User: The target is a pyruvate-binding protein from Rhodoferax, possibly just one domain of it.

Target sequence: MQINKTLVASLVAAALSVGIAHADTRSVGTIGSTTQVFTHAAGSFEDTINFSIASASTLSGTASNLVLSFGNFSVLNISNLMVNVWNNSHAAGNVWYGSFAGNTQTYTFNLPAAGNYHVDITGIANGASGGTYGIALSAAPVPEPETFAMLLAGLGLVGTIARRRKTAQTA

Starting minibinder, 76 residues: DETINNLDIDVNVERSKKGTRLNMIIKAKKKKLYGKVKIFFPKPHGMSDDEPVLTDEFIQIIIDIPIEALLKALNQ

Predicted starting complex, target first:
Amino acid sequence: MQINKTLVASLVAAALSVGIAHADTRSVGTIGSTTQVFTHAAGSFEDTINFSIASASTLSGTASNLVLSFGNFSVLNISNLMVNVWNNSHAAGNVWYGSFAGNTQTYTFNLPAAGNYHVDITGIANGASGGTYGIALSAAPVPEPETFAMLLAGLGLVGTIARRRKTAQTA
Amino acid sequence: DETINNLDIDVNVERSKKGTRLNMIIKAKKKKLYGKVKIFFPKPHGMSDDEPVLTDEFIQIIIDIPIEALLKALNQ
């Protein structure tokens, strides 16, 4: 048979769900950060990381194709490595927050609320041994926009009221 | 029948405030071939300069995968 079919080693053994090749779904729970490595035999793939955040956060994402070649002979490579960021609150369907290429650069997304999210990672493994990538997701909590905005509005409102009171007193 | 003993492997891992960079050269001694692995994981936004982005255990996984992939490809 083809390259790599028995080669879904220990890393991909858990992805050996019956009947589905080239797809791996992981759930990592509530994150501050997570770093995952996915390995695939040659062919197209669509992986999923399900995660949660405890509060509104800035999500930083980076995905890196692990390239190995000997001159013109490709051992590991992925073409078109892409990540799409979604929430899972979807009575009418998922909300898309954007995408980024797996080009080792870091991209940021504003996730406005606590809750469940996922990323879909797609590509074409086309090395002789398939392809491998690493993905890092980091959620840095910010004050919830509602809470921070309420604090700023409250401080501004109180400051405006106090300024008007002082002006009226002196007037 | 190639094994890890038939490979010369040179790994350089640099941890900096910008992130973690790995460079690896793998030579298959008897085949007179070599491969290169380069990967960079930038430090996530908001992480302190003193916190490592990747654990040593994760770095070891990143080293082991291409070695296994190479041995598999050479032994086809």
């Amino acid at each position: 048979m083809q390259i790599n079919k028995t080669l879904v080693a220990s890393l991909v053994a858990a992805a050996l769900s019956v009947g589905i090749a080239h797809a791996d779904t992981r759930s990592v729970g509530t994150i501050g950060s997570t770093t995952q490595v996915f390995t695939h035999a040659a062919g197209s793939f669509e992986d999923t990381i399900n995660f949660s955040i405890a509060s509104a956060s800035t999500l930083s994402g980076t995905a890196s194709n692990l390239v190995l070649s000997f001159g013109n002979f490709s051992v590991l490579n992925i073409s078109n490595l892409m990540v799409n960021v979604w929430n899972n609150s979807h009575a009418a369907g998922n909300v898309w927050y954007g995408s980024f290429a797996g080009n080792t650069q870091t991209y940021t997304f504003n996730l406005p609320a606590a809750g469940n999210y996922h990323v879909d990672i797609t590509g074409i493994a086309n090395g002789a041994s398939g392809g491998t990538y690493g993905i890092a997701l980091s959620a840095a909590p910010v004050p919830e926009p509602e809470t921070f905005a309420m604090l700023l509005a409250g401080l501004g409102l109180v400051g405006t009221i106090a300024r008007r009171r002082k002006t009226a007193q002196t007037a | 029948d190639e094994t890890i003993n038939n490979l010369d492997i040179d790994v350089n891992v640099e941890r900096s405030k910008k992130g973690t960079r790995l460079n690896m050269i793998i030579k298959a001694k008897k085949k007179k071939l070599y491969g290169k692995v380069k990967i960079f994981f930038p430090k996530p936004h908001g992480m302190s300069d003193d916190e490592p982005v990747l654990t040593d255990e994760f770095i070891q996984i990143i080293i082991d995968i291409p070695i296994e992939a190479l041995l598999k490809a050479l032994n086809q």

Where does the binder sit?

Reply: It lies across a face made mostly of β-strands, where small residues such as the target's T62, S64 and G134 adjoin its hydrophobic L66, L68 and F70. The binder meets this face with its third strand, a loop and a helix. Every structure and binding effect here is computed, not measured.

User: Does Y34R disrupt the binder's association with the target?

Reply: Yes, it is predicted to disrupt it severely. The binder's Y34, in the third strand, only grazes target S69, F70 and G71. With arginine, the model finds no reliable bound arrangement. Such light contacts don't explain so large a loss. The starting design remains the current lead.

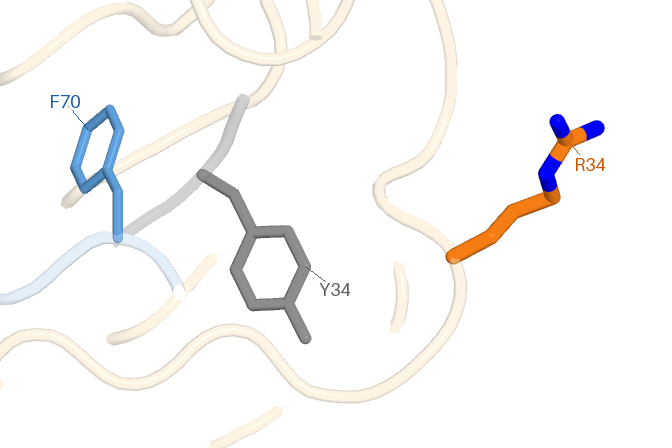
Y34R overlaid on the earlier pose near target F70, with the old side chain gray, the new one orange and target residues blue. These views use one predicted model apiece and draw its polar contacts as dashes; the text counts only contacts that most of the models share.

User: Briefly, what is the expected effect of F41S on binding?

Reply: It is expected to diminish binding. In the binder's third strand, F41 rests against target S64 and G134, whereas the serine variant cannot be placed with confidence. Those small target residues probably leave room for a large nonpolar side chain, which serine cannot supply. F41 stays.

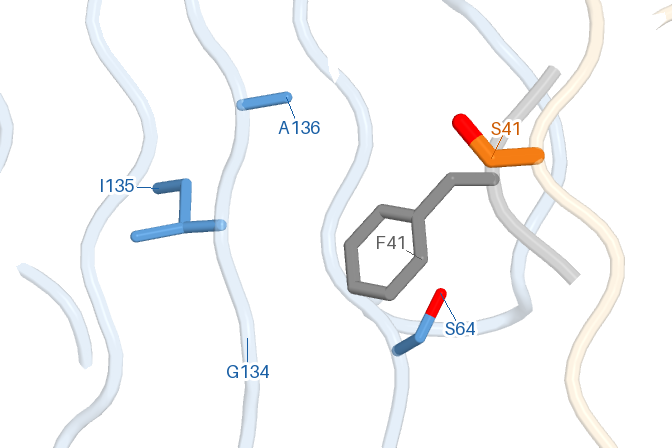
F41S overlaid on the earlier pose, with target S64, G134, I135 and A136.

User: What's the effect of L33V on binding?

Reply: Neutral, by prediction. Leucine and valine both reach target F70 from this third-strand position, and binder P42 picks up target T106. The shorter hydrophobic side chain seems to serve about as well, and the current lead is unchanged.

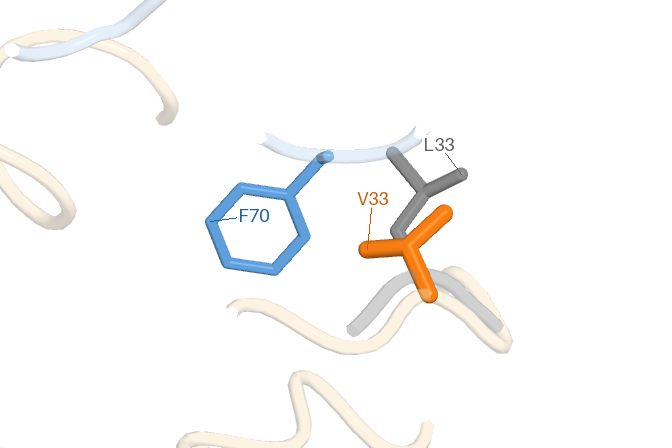
L33V beside target F70.

User: Does L70F disrupt association?

Reply: No, it is predicted to promote association. This binder helix position touches the target's own F70 before and after, and an aromatic ring may suit that aromatic partner better. Elsewhere, binder P44 gains target S60 and A136, and binder V53 gains a backbone hydrogen bond to target T35, while binder L33 loses target F70. This variant becomes the current lead.

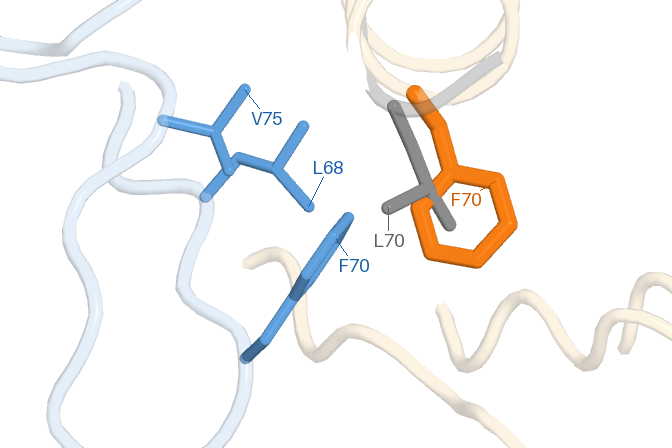
L70F with target L68, F70 and V75.

User: What should I expect from I39F?

Reply: Essentially no effect on predicted binding. Either side chain lies against target S64, N65 and L66 from the third strand. New contacts appear near the target's N-terminus, at K5, V8 and L11, but bring no evident benefit. The edit is not kept.

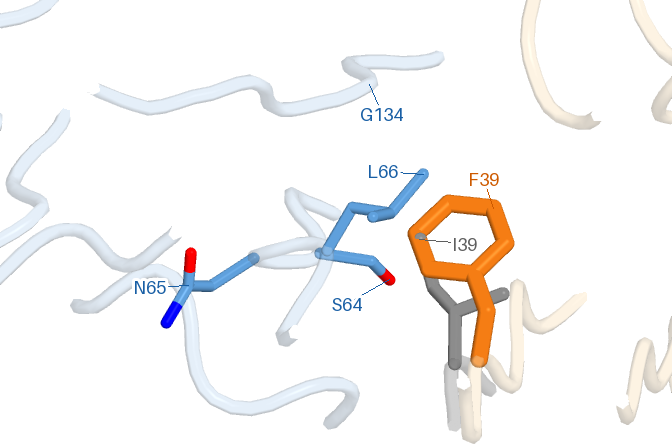
I39F with target S64, N65, L66 and G134.

User: How would you sum up the effect of E57P?

Reply: Strongly negative in the prediction. E57, in the binder's helix, has no lasting contact with the target, yet proline leaves the complex without a dependable structure. Proline lacks the backbone NH used in helical hydrogen bonds, so it may distort the helix next to binder F58, which does touch the target. E57 stays.

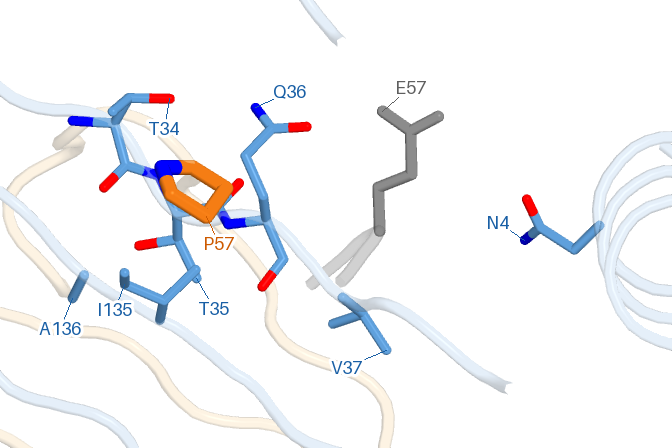
E57P overlaid on the earlier pose, with target residues including T35, Q36 and V37.

User: Does G46P interfere with association?

Reply: Yes, modelled association suffers greatly. The binder's loop residue G46 just brushes target S138 and A140, and no convincing complex emerges with proline. The loop may need a backbone shape that glycine allows and proline's ring forbids. The edit is dropped.

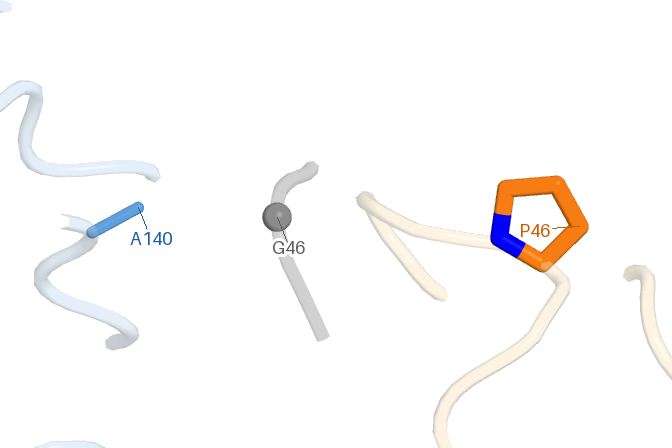
G46P overlaid on the earlier pose near target A140.

User: In short, what is I39M expected to do?

Reply: It is expected to enhance binding. Isoleucine touches target S64, N65 and L66, and methionine keeps S64 and L66. Binder P44 gains target T62, while binder A73 loses target F70. Methionine reaches no new partner, so its flexible, unbranched chain may simply fit better. I39M joins L70F in the current lead.

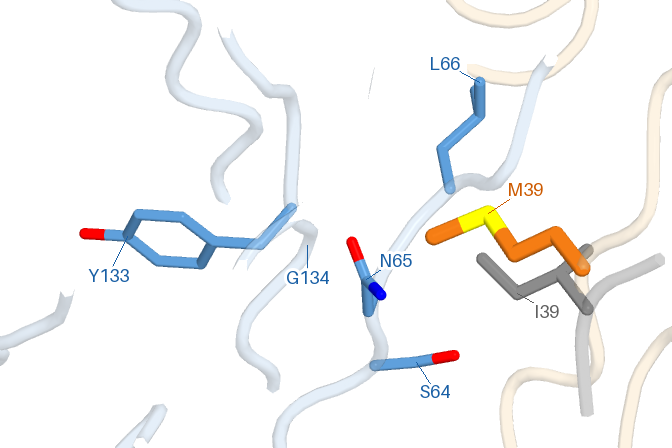
I39M with target S64, N65, L66, Y133 and G134.

User: And the effect of L74V?

Reply: Positive, as modelled. Near the end of the binder's helix, L74 makes no consistent target contact, but valine settles against target F70. Binder A73 regains that ring too, and binder P42 meets target Q105, although a few contacts from binder F41 and P44 go. The smaller side chain may let the helix end sit closer. L74V is carried forward.

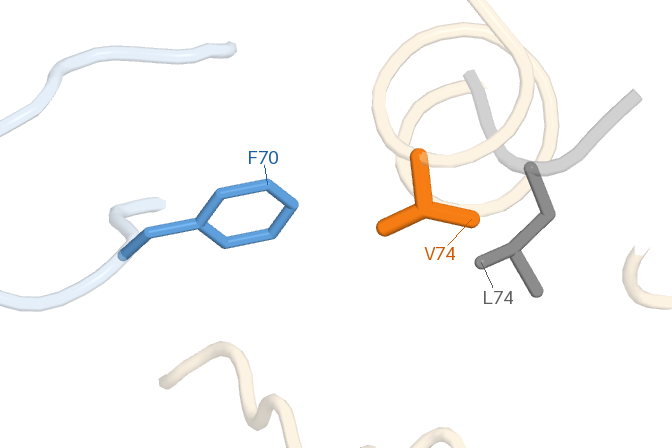
L74V beside target F70.

User: Does V37L disrupt association with the target?

Reply: Yes, predicted association is much weaker. V37, in the binder's third strand, nestles against target L66 and L68, while leucine retains only L66. The backbone hydrogen bond between binder K38 and target V67 also disappears. Valine's compact, β-branched shape favors strands, and the longer leucine may push the paired strands apart. V37 stays.

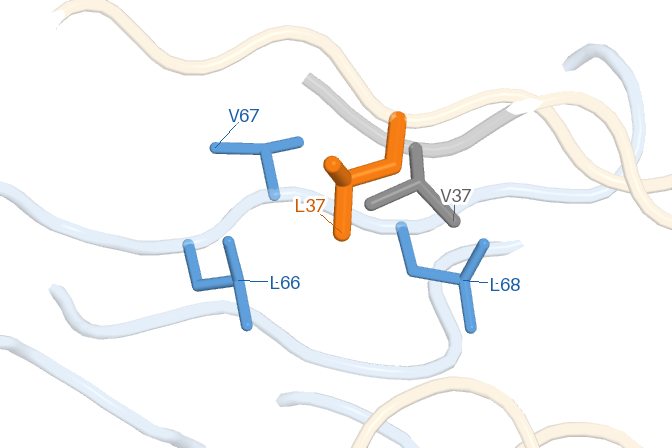
V37L with target L66, V67 and L68.

User: What's the short answer on H45D?

Reply: It is expected to leave binding about the same. The binder's loop residue H45 hydrogen-bonds to target T106 and leans on T106 and T108. Aspartate keeps only the backbone hydrogen bond to target S60. Added contacts from binder P44 and V53 may compensate, or the histidine ring may contribute little. The current lead keeps H45.

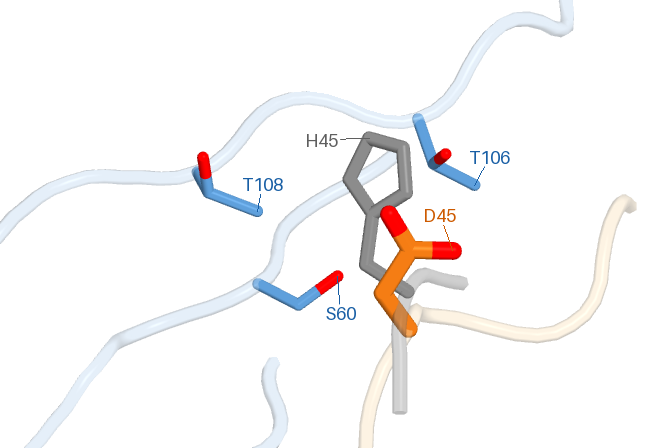
H45D with target S60, T106 and T108.

User: How does M39H affect binding?

Reply: Negatively, and by a wide predicted margin. Binder M39 lies on target S64 and L66, but the histidine variant has no well-defined placement. Isoleucine, phenylalanine and methionine are all accommodated here, so the likely problem is histidine's polarity beside target L66 rather than its size. M39 stays.

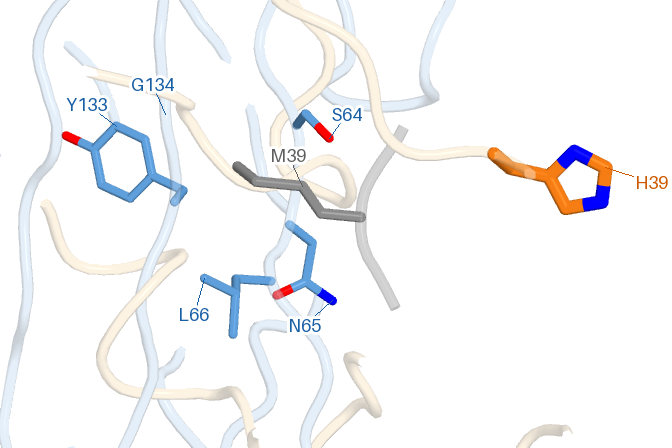
M39H overlaid on the earlier pose, with target S64, N65, L66, Y133 and G134.

User: Does Y34T weaken the association?

Reply: No, computed association improves. Tyrosine skims target S69 and F70, and threonine only skims those and G71, so the contacts don't account for the gain. Threonine's preference for strands might steady the binder's third strand in a way that the arginine tried earlier would not. Y34T enters the current lead.

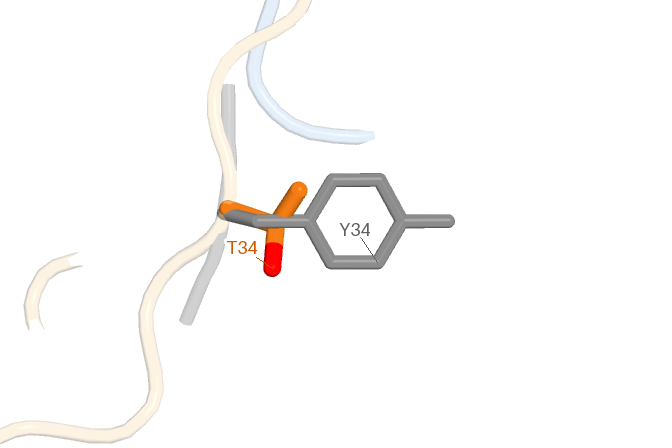
Y34T, with no target residue close enough to be drawn.

User: What is the expected effect of A73Y?

Reply: Little or no change in binding is expected. From the binder's helix, alanine touches target F70 and V75, and tyrosine extends that reach to target F73 and A128. Touching more of the surface does not necessarily help, perhaps because holding a large side chain in place has a cost. The edit is not kept.

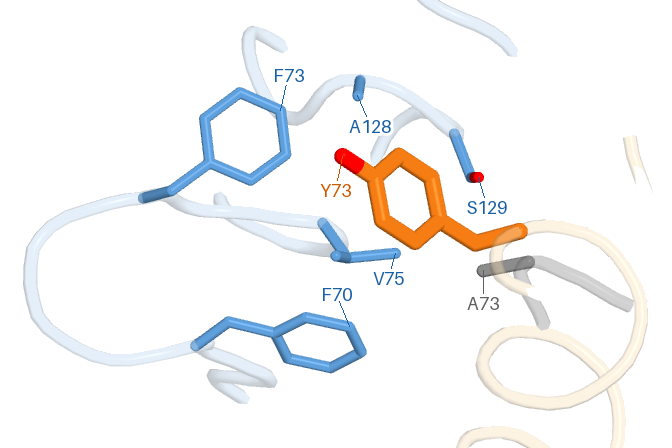
A73Y with target F70, F73, V75, A128 and S129.

User: What's the verdict on I61Y?

Reply: Neutral, according to the prediction. Both side chains contact target V37 from the binder's helix. Elsewhere, gains at binder F41 and P44 come with losses at F40, P42 and H45. The ring apparently adds little to what isoleucine provides, and the current lead stands.

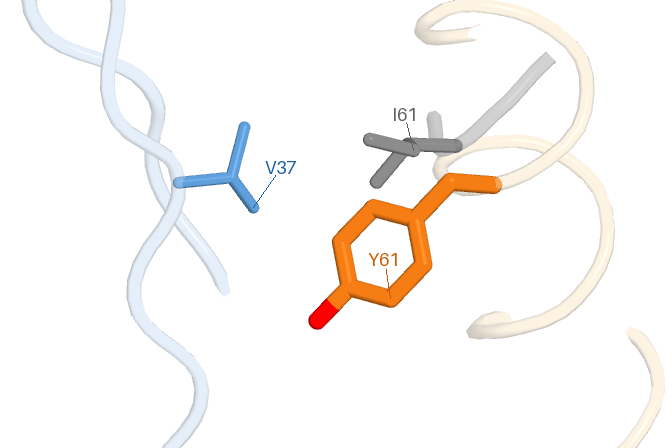
I61Y beside target V37.

User: Does F41M disrupt the binder's association?

Reply: No, association is predicted to strengthen. Methionine gives up target S64 but keeps T62, G134, I135 and A136. Binder P44 gains target S60, A136 and S138, while binder F40, P42 and H45 lose target T104, Q105 and T108, respectively. Unlike serine, methionine preserves nonpolar bulk, and its flexibility may help the nearby loop settle. F41M is carried forward.

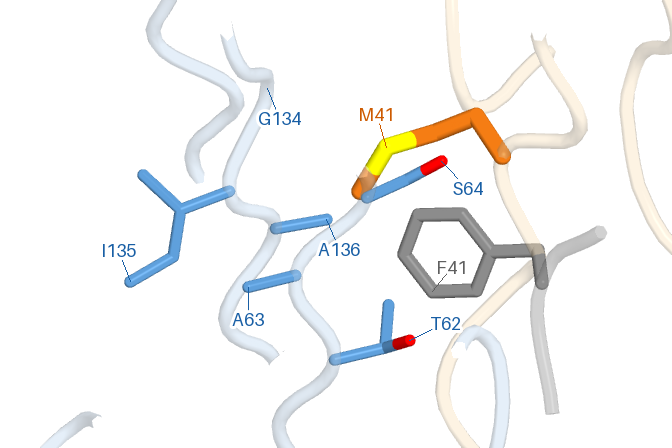
F41M with target T62, A63, S64, G134, I135 and A136.

User: Briefly, what should D64I do to binding?

Reply: It is expected to diminish binding sharply. D64, in the binder's helix, has no persistent target partner, and with isoleucine the binder's position becomes uncertain. The contacts offer no explanation, though replacing a presumably exposed charge with a hydrophobic group could favor competing arrangements. D64 stays.

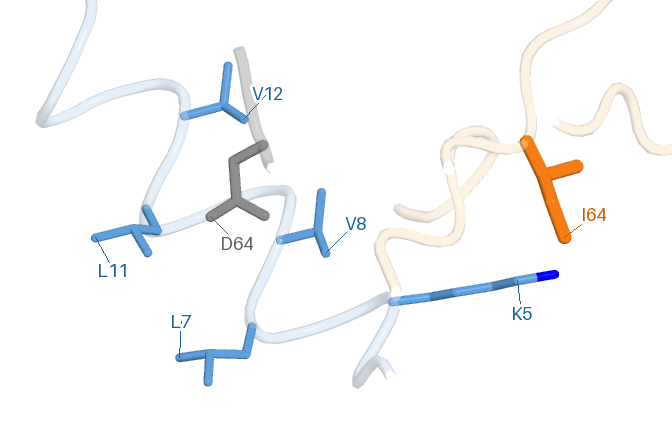
D64I overlaid on the earlier pose, with target K5, L7, V8, L11 and V12.

User: What's the effect of M41R?

Reply: Negative, with a large predicted loss. Of methionine's target partners, T62, G134, I135 and A136, arginine keeps only A136. The backbone hydrogen bonds from binder K36 and K38 to target S69 and V67 vanish too. This uncharged patch probably accommodates a charge poorly, unsettling the strand pairing. The edit is dropped.

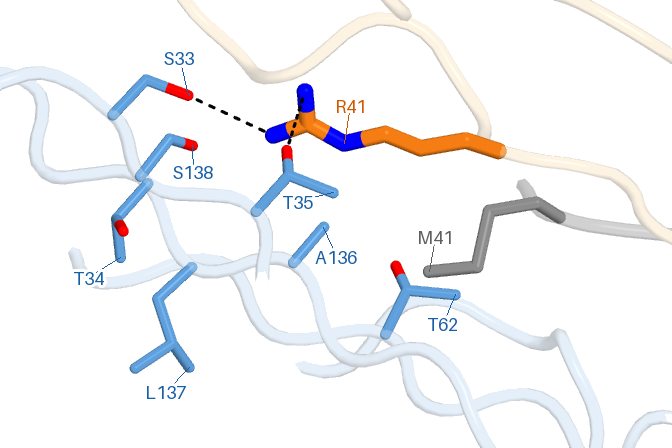
M41R with target residues including T35, T62, A136 and S138.

User: Which design comes out best overall?

Reply: The one combining Y34T, I39M, F41M, L70F and L74V. It is predicted to bind far better than the start, and its interface is modelled with confidence.

Final sequence: DETINNLDIDVNVERSKKGTRLNMIIKAKKKKLTGKVKMFMPKPHGMSDDEPVLTDEFIQIIIDIPIEAFLKAVNQ

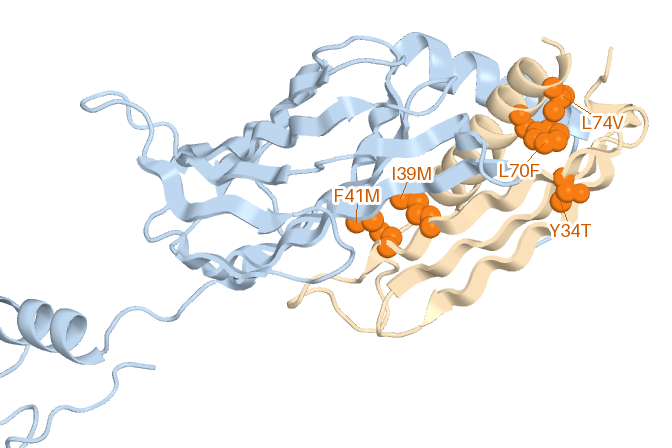
The whole final complex, with the target pale blue, the binder pale orange and side chains that differ from the start as orange spheres.

User: What does this target want from a binder?

Reply: The predictions favor a strand that pairs with the target's, through backbone hydrogen bonds from binder K36 and K38 to target S69 and V67. Its side chains do best when nonpolar and suitably shaped: compact valine at 37 against target L66 and L68, methionine at 39 over target S64 and L66, and methionine at 41 over target T62 and G134 to A136. Threonine is preferred at binder position 34, despite minimal contact.

They also favor a hydrophobic helix face. Binder F58, I62 and P66 cover the area around target V37, L66 and L68, while phenylalanine at binder position 70 and valine at 74 meet the target's F70. Between strand and helix, binder P44 and H45 hold the loop against target S60 and S138.

Aromatic replacements at binder positions 39, 61 and 73 bring no predicted gain. The predictions argue against leucine at 37, polar or charged residues at 39 and 41, and arginine at 34. They also disfavor proline at 46 or 57 and isoleucine at 64, so even binder positions with little target contact cannot be changed freely.